# Nanobody substitutions against a four helix bundle protein

The target is a four helix bundle protein from the Bacteroidota/Chlorobiota group.

Target sequence: MKKNDLLERTFKFGVDCIKFLRNLPNYPEYKVIRFQICKSATSLEANYEESQAGSSLKDFRNKIRISLRETRETNYWLRIIKSLSDFESSELDTLLQESFELKNIFGSILNNTKDKDNNIN

Starting nanobody: EVQLVESGGGLVQAGGSLRLSCAASGFTFSHAIMDWYRQAPGKQRVVVASILPGGNASYSNSVKGRFTISRDNAKNTVYLQMNSLKPEDTAVYYCAALAIGSYSPAKTYWGQGTQVTVSS

Modelled complex:
């Protein structure tokens, strides 16, 4: 059994996003969207990885907040792609579902550490 | 099945020391944030110490400098060393685990608690 496979899951998500983006048309709006997703989808993993080496609970939570924000941004741009698309894509639907699930995981970490943030340092 | 079992509580004179232990099973201990909470009679349960998977610890102001949280990932056990105990430290102490998994929302699990009574 893998030890901390959320790092692996988030890494895979970033890579899958980049592979999907390669298939988008070369319209100007897709150039912007590709850039934004490449940035946000890789940043969410990087900040989660940084959180594991956090110096304090406050630092840990700060990194998780960044991961959550980047995950929400990735989901947003994927929804934009879906709204622009004339065709169904199971790959896009999988990425949308994955971004939603990762958002919920990061949100749950913040919710379950919220009271600690005000009471310990 | 997740289990957290606290031990090491008891009656101690003010100024004394106790060491609490919490044995954990049913989840990946090395990936969890481990905490000690306490609940004094008629009060809400509050966190006193927390330790990250990487071993860095945080404390409430009321126990900082007196209490030390530590973990032994090989034994799936978290400890609370309590020194310079005061009557206001009298409470039920709870071990808690925030299990951070890859395929479900993070969830907090609770032990049954162990009583610490500090007499003057």

All structures are predicted, and binding outcomes are computed from them rather than measured.

## CDR2 position 58 and the CDR3 loop

Round 1 examines S58F in the starting nanobody, the first reference (residues are numbered sequentially along each chain). Binder Ser58 rests against target Ile120 and Asn121. Predicted binding is essentially unaffected, and the reference stands. The ring also reaches target Ser55 and Ser56, but neighboring binder residues lose those contacts, so the exchange may cancel out.

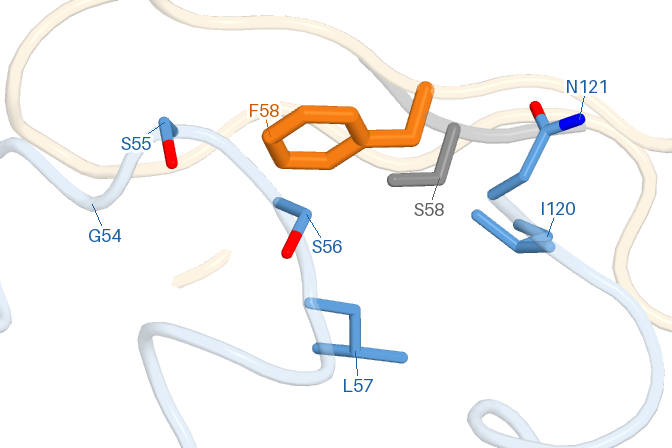
S58F beside target Ser55, Ser56, Ile120 and Asn121, with the old side chain gray, the new one orange and target residues blue. Throughout, dashed lines are the polar contacts of just the one model drawn; the description keeps to bonds found in a majority of the models.

Round 2 makes S104W, where the binder's serine only grazes target Ile105. The variant's modelled binding parallels the reference, so serine stays. Tryptophan lies against target Asn104 and Ile105, but covering this patch apparently adds little.

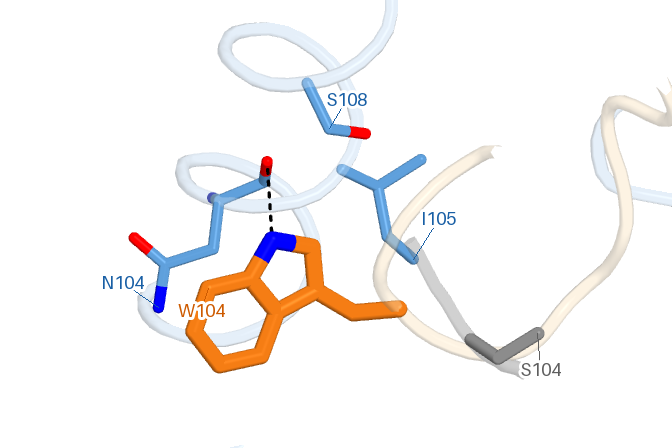
S104W with target Asn104, Ile105 and Ser108.

Round 3 returns to the serine beside target Ile120 and Asn121 with S58D. Introducing it is predicted to raise binding, and this variant becomes the reference. Aspartate keeps those contacts, meets target Ser56 and hydrogen-bonds to the backbone of target Leu57. That residue begins a helix, where free backbone NH groups plausibly welcome a carboxylate.

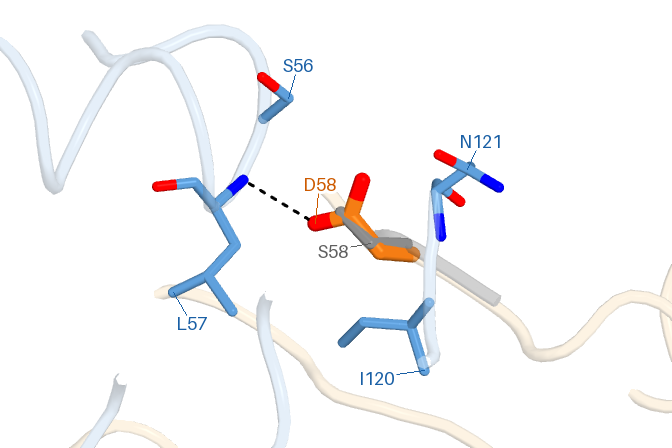
S58D with target Ser56, Leu57, Ile120 and Asn121.

Round 4 examines A106G. Binder Ala106 sits against target Ser108 and Ile109, and its backbone hydrogen-bonds to target Ser108 and Asn112. Predicted binding is greatly diminished. Of these contacts, glycine keeps only the bond to Asn112, and binder Ser102 also loses hydrogen bonds. The methyl group probably both fills space and steadies the loop.

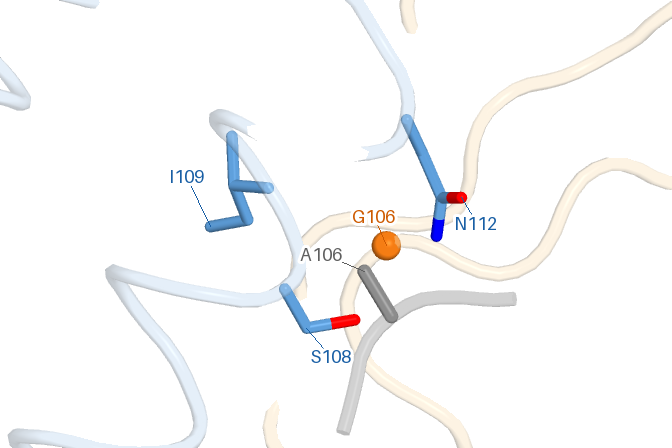
A106G with target Ser108, Ile109 and Asn112.

## Around target Phe60 and Asn112

Round 5 makes L52W, replacing a leucine that touches target Ser56 and Phe60. The variant's predicted binding falls far below the reference. No reliable bound arrangement emerges, so a lack of room for the indole is only a guess.

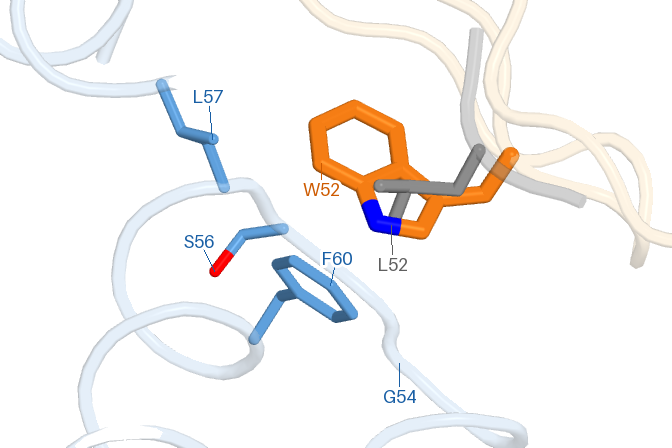
L52W with target Gly54, Ser56, Leu57 and Phe60.

Round 6 tests L98Y, at a CDR3 leucine lying against target Asn112. Introducing it is expected to lower binding sharply. Tyrosine hydrogen-bonds to Asn112 and reaches target Ile109 and Thr113, but binder Ala106 loses its hold on target Ser108 and Ile109. The ring seems to displace contacts worth more than its own.

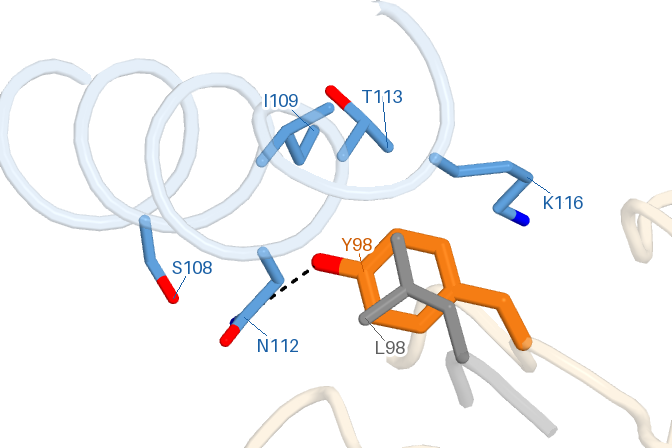
L98Y with target Ser108, Ile109, Asn112 and Thr113.

Round 7 examines D58I. Binder Asp58 touches target Ser56, Ile120 and Asn121 and bonds to the Leu57 backbone. Computed binding is greatly diminished. Isoleucine touches only target Leu57, while binder Val47 loses target Lys116 and Ile120, and binder Leu52 loses target Phe60. Trading the hydrogen bond for a branched hydrocarbon may unseat this whole face.

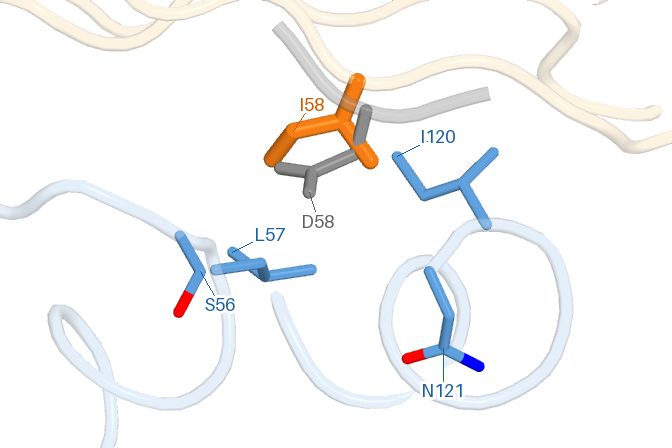
D58I with target Ser56, Leu57, Ile120 and Asn121.

Round 8 combines I33L, D58S and L98V, whose original residues engage target Phe60, the Leu57 backbone and Asn112, respectively. The variant is predicted to underperform the reference. Binder Leu33 and Val98 keep the same partners, while Ser58 gives up target Ser56 and the backbone bond. Undoing round 3 could explain the decline, though the other substitutions may contribute.

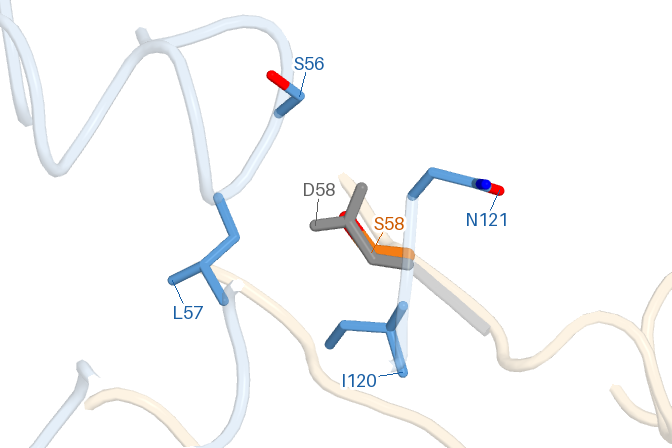
D58S with target Ser56, Leu57, Ile120 and Asn121.

## The target loop at Gly54, the CDR3 tip and target Lys116

Round 9 tests G54N on the reference, which still carries only S58D. Binder Gly54 makes marginal contact with target Gln52. The substitution is predicted to raise binding and is carried forward. Asparagine hydrogen-bonds to the backbone of target Gln52 and Gly54, probably securing polar groups that glycine has no side chain to reach.

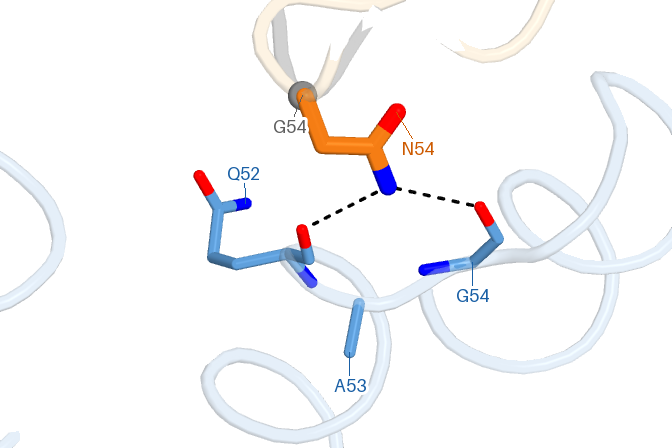
G54N with target Gln52, Ala53 and Gly54.

Round 10 examines G101V, Y103R and S104D together. Binder Gly101 and Ser104 skim target Ile105, and binder Tyr103 skims target Arg9. Modelled binding is about unchanged, and the set is not kept. The new residues remain just as peripheral, which may explain why changes in size and charge matter so little.

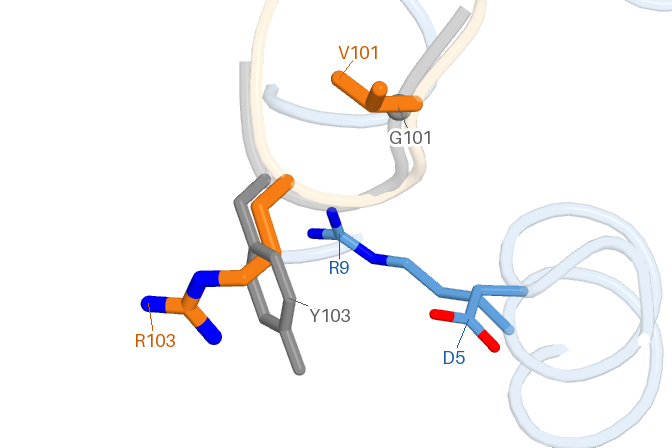
Y103R and G101V with target Asp5 and Arg9.

Round 11 makes D35Y, at an aspartate that forms a salt bridge with target Lys116. The variant's predicted binding trails the reference by a wide margin. Tyrosine still touches the lysine but cannot pair with its charge, the likely cause. Binder Asn54 also loses its bond to target Gln52.

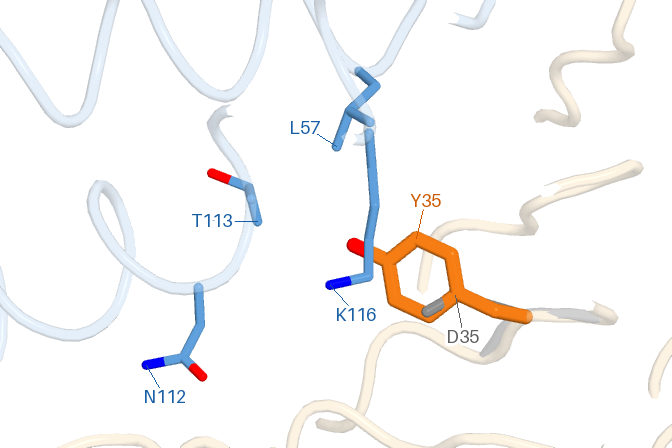
D35Y with target Leu57, Asn112, Thr113 and Lys116.

Round 12 combines Y59N, L98M and S102I. Binder Tyr59 and Ser102 bond through their backbones to target Asn121 and Arg9, respectively, and binder Leu98 touches target Asn112. Introducing the set is expected to lower binding steeply. All those contacts survive, and isoleucine adds target Asn4 and Asp5, so the contacts neither explain the loss nor single out a substitution.

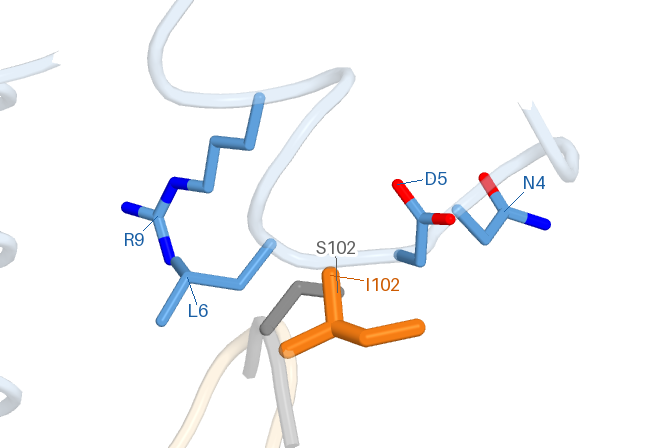
S102I with target Asn4, Asp5, Leu6 and Arg9.

## The target's Phe60 patch and N-terminal end

Round 13 examines L52H. In the current reference, binder Leu52 nestles among target Gly54, Ser56, Leu57 and Phe60. Predicted binding is greatly diminished. Histidine retains only Phe60, suggesting that a flat, polar ring fits this largely nonpolar patch poorly.

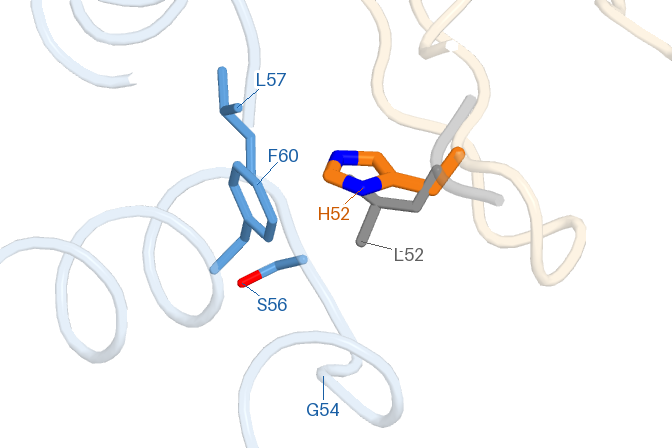
L52H with target Gly54, Ser56, Leu57 and Phe60.

Round 14 makes L52S at the same leucine, with the same target neighbors. The variant's computed binding falls far short of the reference. Its placement on the target is too uncertain to read contacts from. Together with tryptophan and histidine, serine suggests that the position needs both leucine's shape and its hydrophobicity.

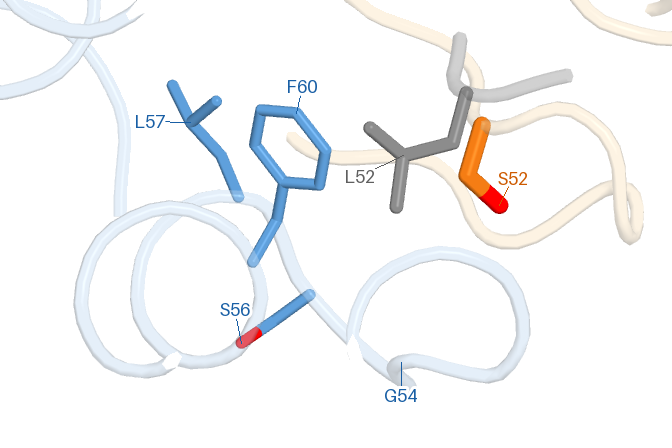
L52S with target Gly54, Ser56, Leu57 and Phe60.

Round 15 combines T28A, S102A and S104R. On the binder, Thr28 has no consistent partner, the Ser102 backbone bonds to target Arg9, and Ser104 brushes target Ile105. Introducing them is predicted to raise binding, and all three enter the reference. Binder Ala102 keeps the bond and settles against target Asp5 and Leu6, while binder His31 gains a bond to the target Lys3 backbone. Binder Ala28 and Arg104 add no contacts, making S102A a plausible contributor, but no variant isolates it.

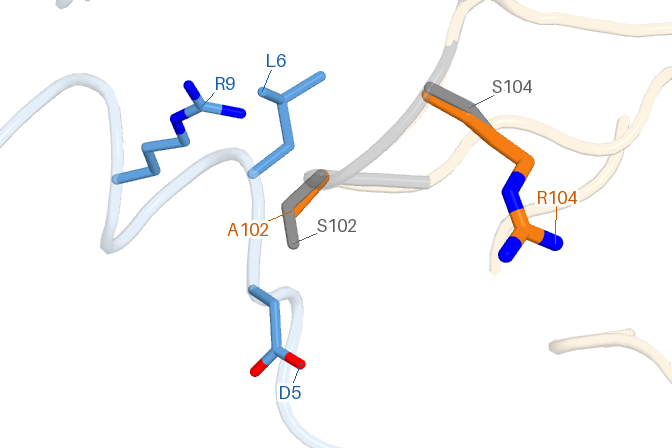
S102A and S104R with target Asp5, Leu6 and Arg9.

Round 16 examines D58F, replacing the aspartate bonded to the target Leu57 backbone. Modelled binding is greatly diminished. Phenylalanine touches target Ser55, Ser56, Ile120 and Asn121, as in round 1. There it replaces a serine that lacks the backbone bond, whereas here it removes that bond, which probably accounts for the different outcome.

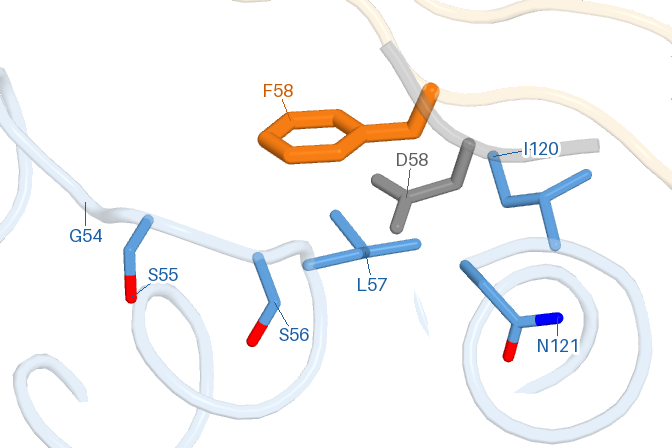
D58F with target Ser55, Ser56, Leu57, Ile120 and Asn121.

Round 17 makes I33Q, at a CDR1 isoleucine resting on target Phe60. The variant is predicted to underperform the reference severely. The model gives no dependable complex, although a polar amide is plausibly a poor replacement for hydrocarbon against that ring.

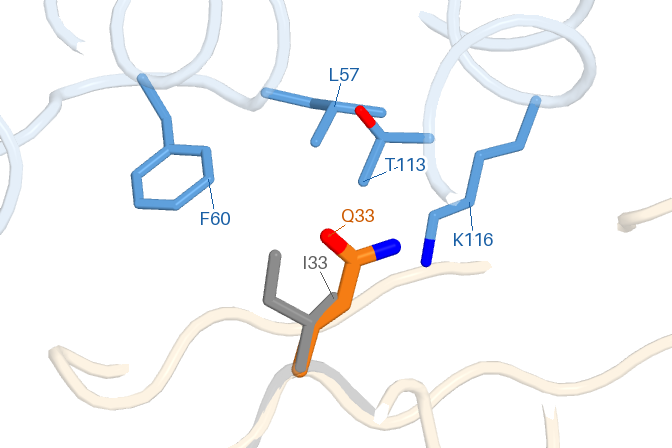
I33Q, laid onto the earlier design's pose, with target Leu57, Phe60, Thr113 and Lys116.

Round 18 combines I33W, D58L and P105R. On the binder, Ile33 touches target Phe60, Asp58 bonds to target Leu57, and Pro105 lightly brushes target Asn104, Ile105 and Ser108. Introducing the set is expected to lower binding sharply. Tryptophan adds target Leu57 and Lys116, leucine cannot make the backbone bond, and arginine finds no stable partner. Binder Leu52 also loses target Ser56 and Leu57. Crowding, the missing bond and a looser CDR3 could each contribute.

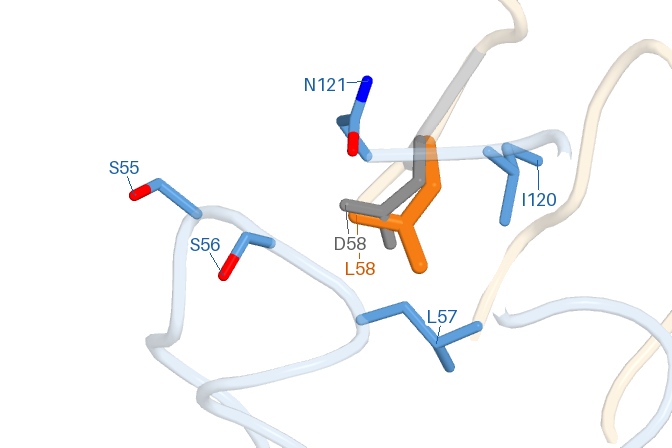
D58L, with the old binder laid onto the new pose, beside target Ser56, Leu57, Ile120 and Asn121.

## The whole interface

The best design is the round 15 variant, carrying T28A, G54N, S58D, S102A and S104R. Its predicted binding is far better than the starting nanobody's, and its interface is modelled with confidence.

Final nanobody: EVQLVESGGGLVQAGGSLRLSCAASGFAFSHAIMDWYRQAPGKQRVVVASILPNGNADYSNSVKGRFTISRDNAKNTVYLQMNSLKPEDTAVYYCAALAIGAYRPAKTYWGQGTQVTVSS

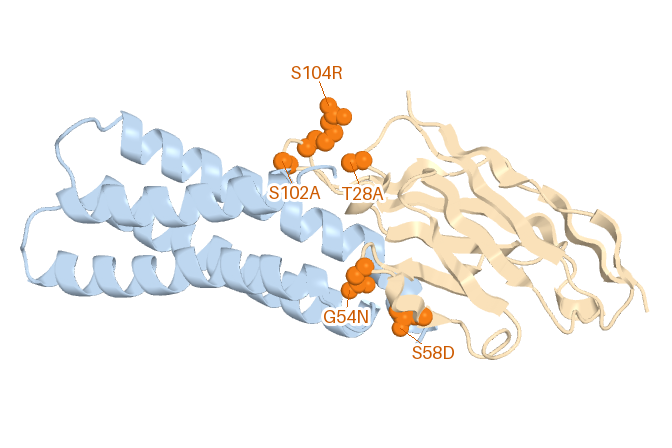
The final complex, with the target pale blue, the binder pale orange and side chains that differ from the start as orange spheres.

The predictions favor short polar side chains facing the target's exposed backbone: binder Asp58 at target Leu57, and binder Asn54 at target Gln52 and Gly54. They also favor an acid at binder position 35 for target Lys116, and aliphatic Ile33 and Leu52 against target Phe60. In CDR3, they favor Leu98 and a compact Ala106 along the target helix bearing Asn112, and possibly alanine at 102. Binder position 104 tolerates varied chemistry, and 101 and 103 may too.

The changes to avoid are hydrophobic replacements for binder Asp58, polar or bulky residues at 52, glutamine at 33, tyrosine at 35 or 98, and glycine at 106. A larger side chain that touches more of this target brings no predicted gain when it displaces its neighbors' contacts.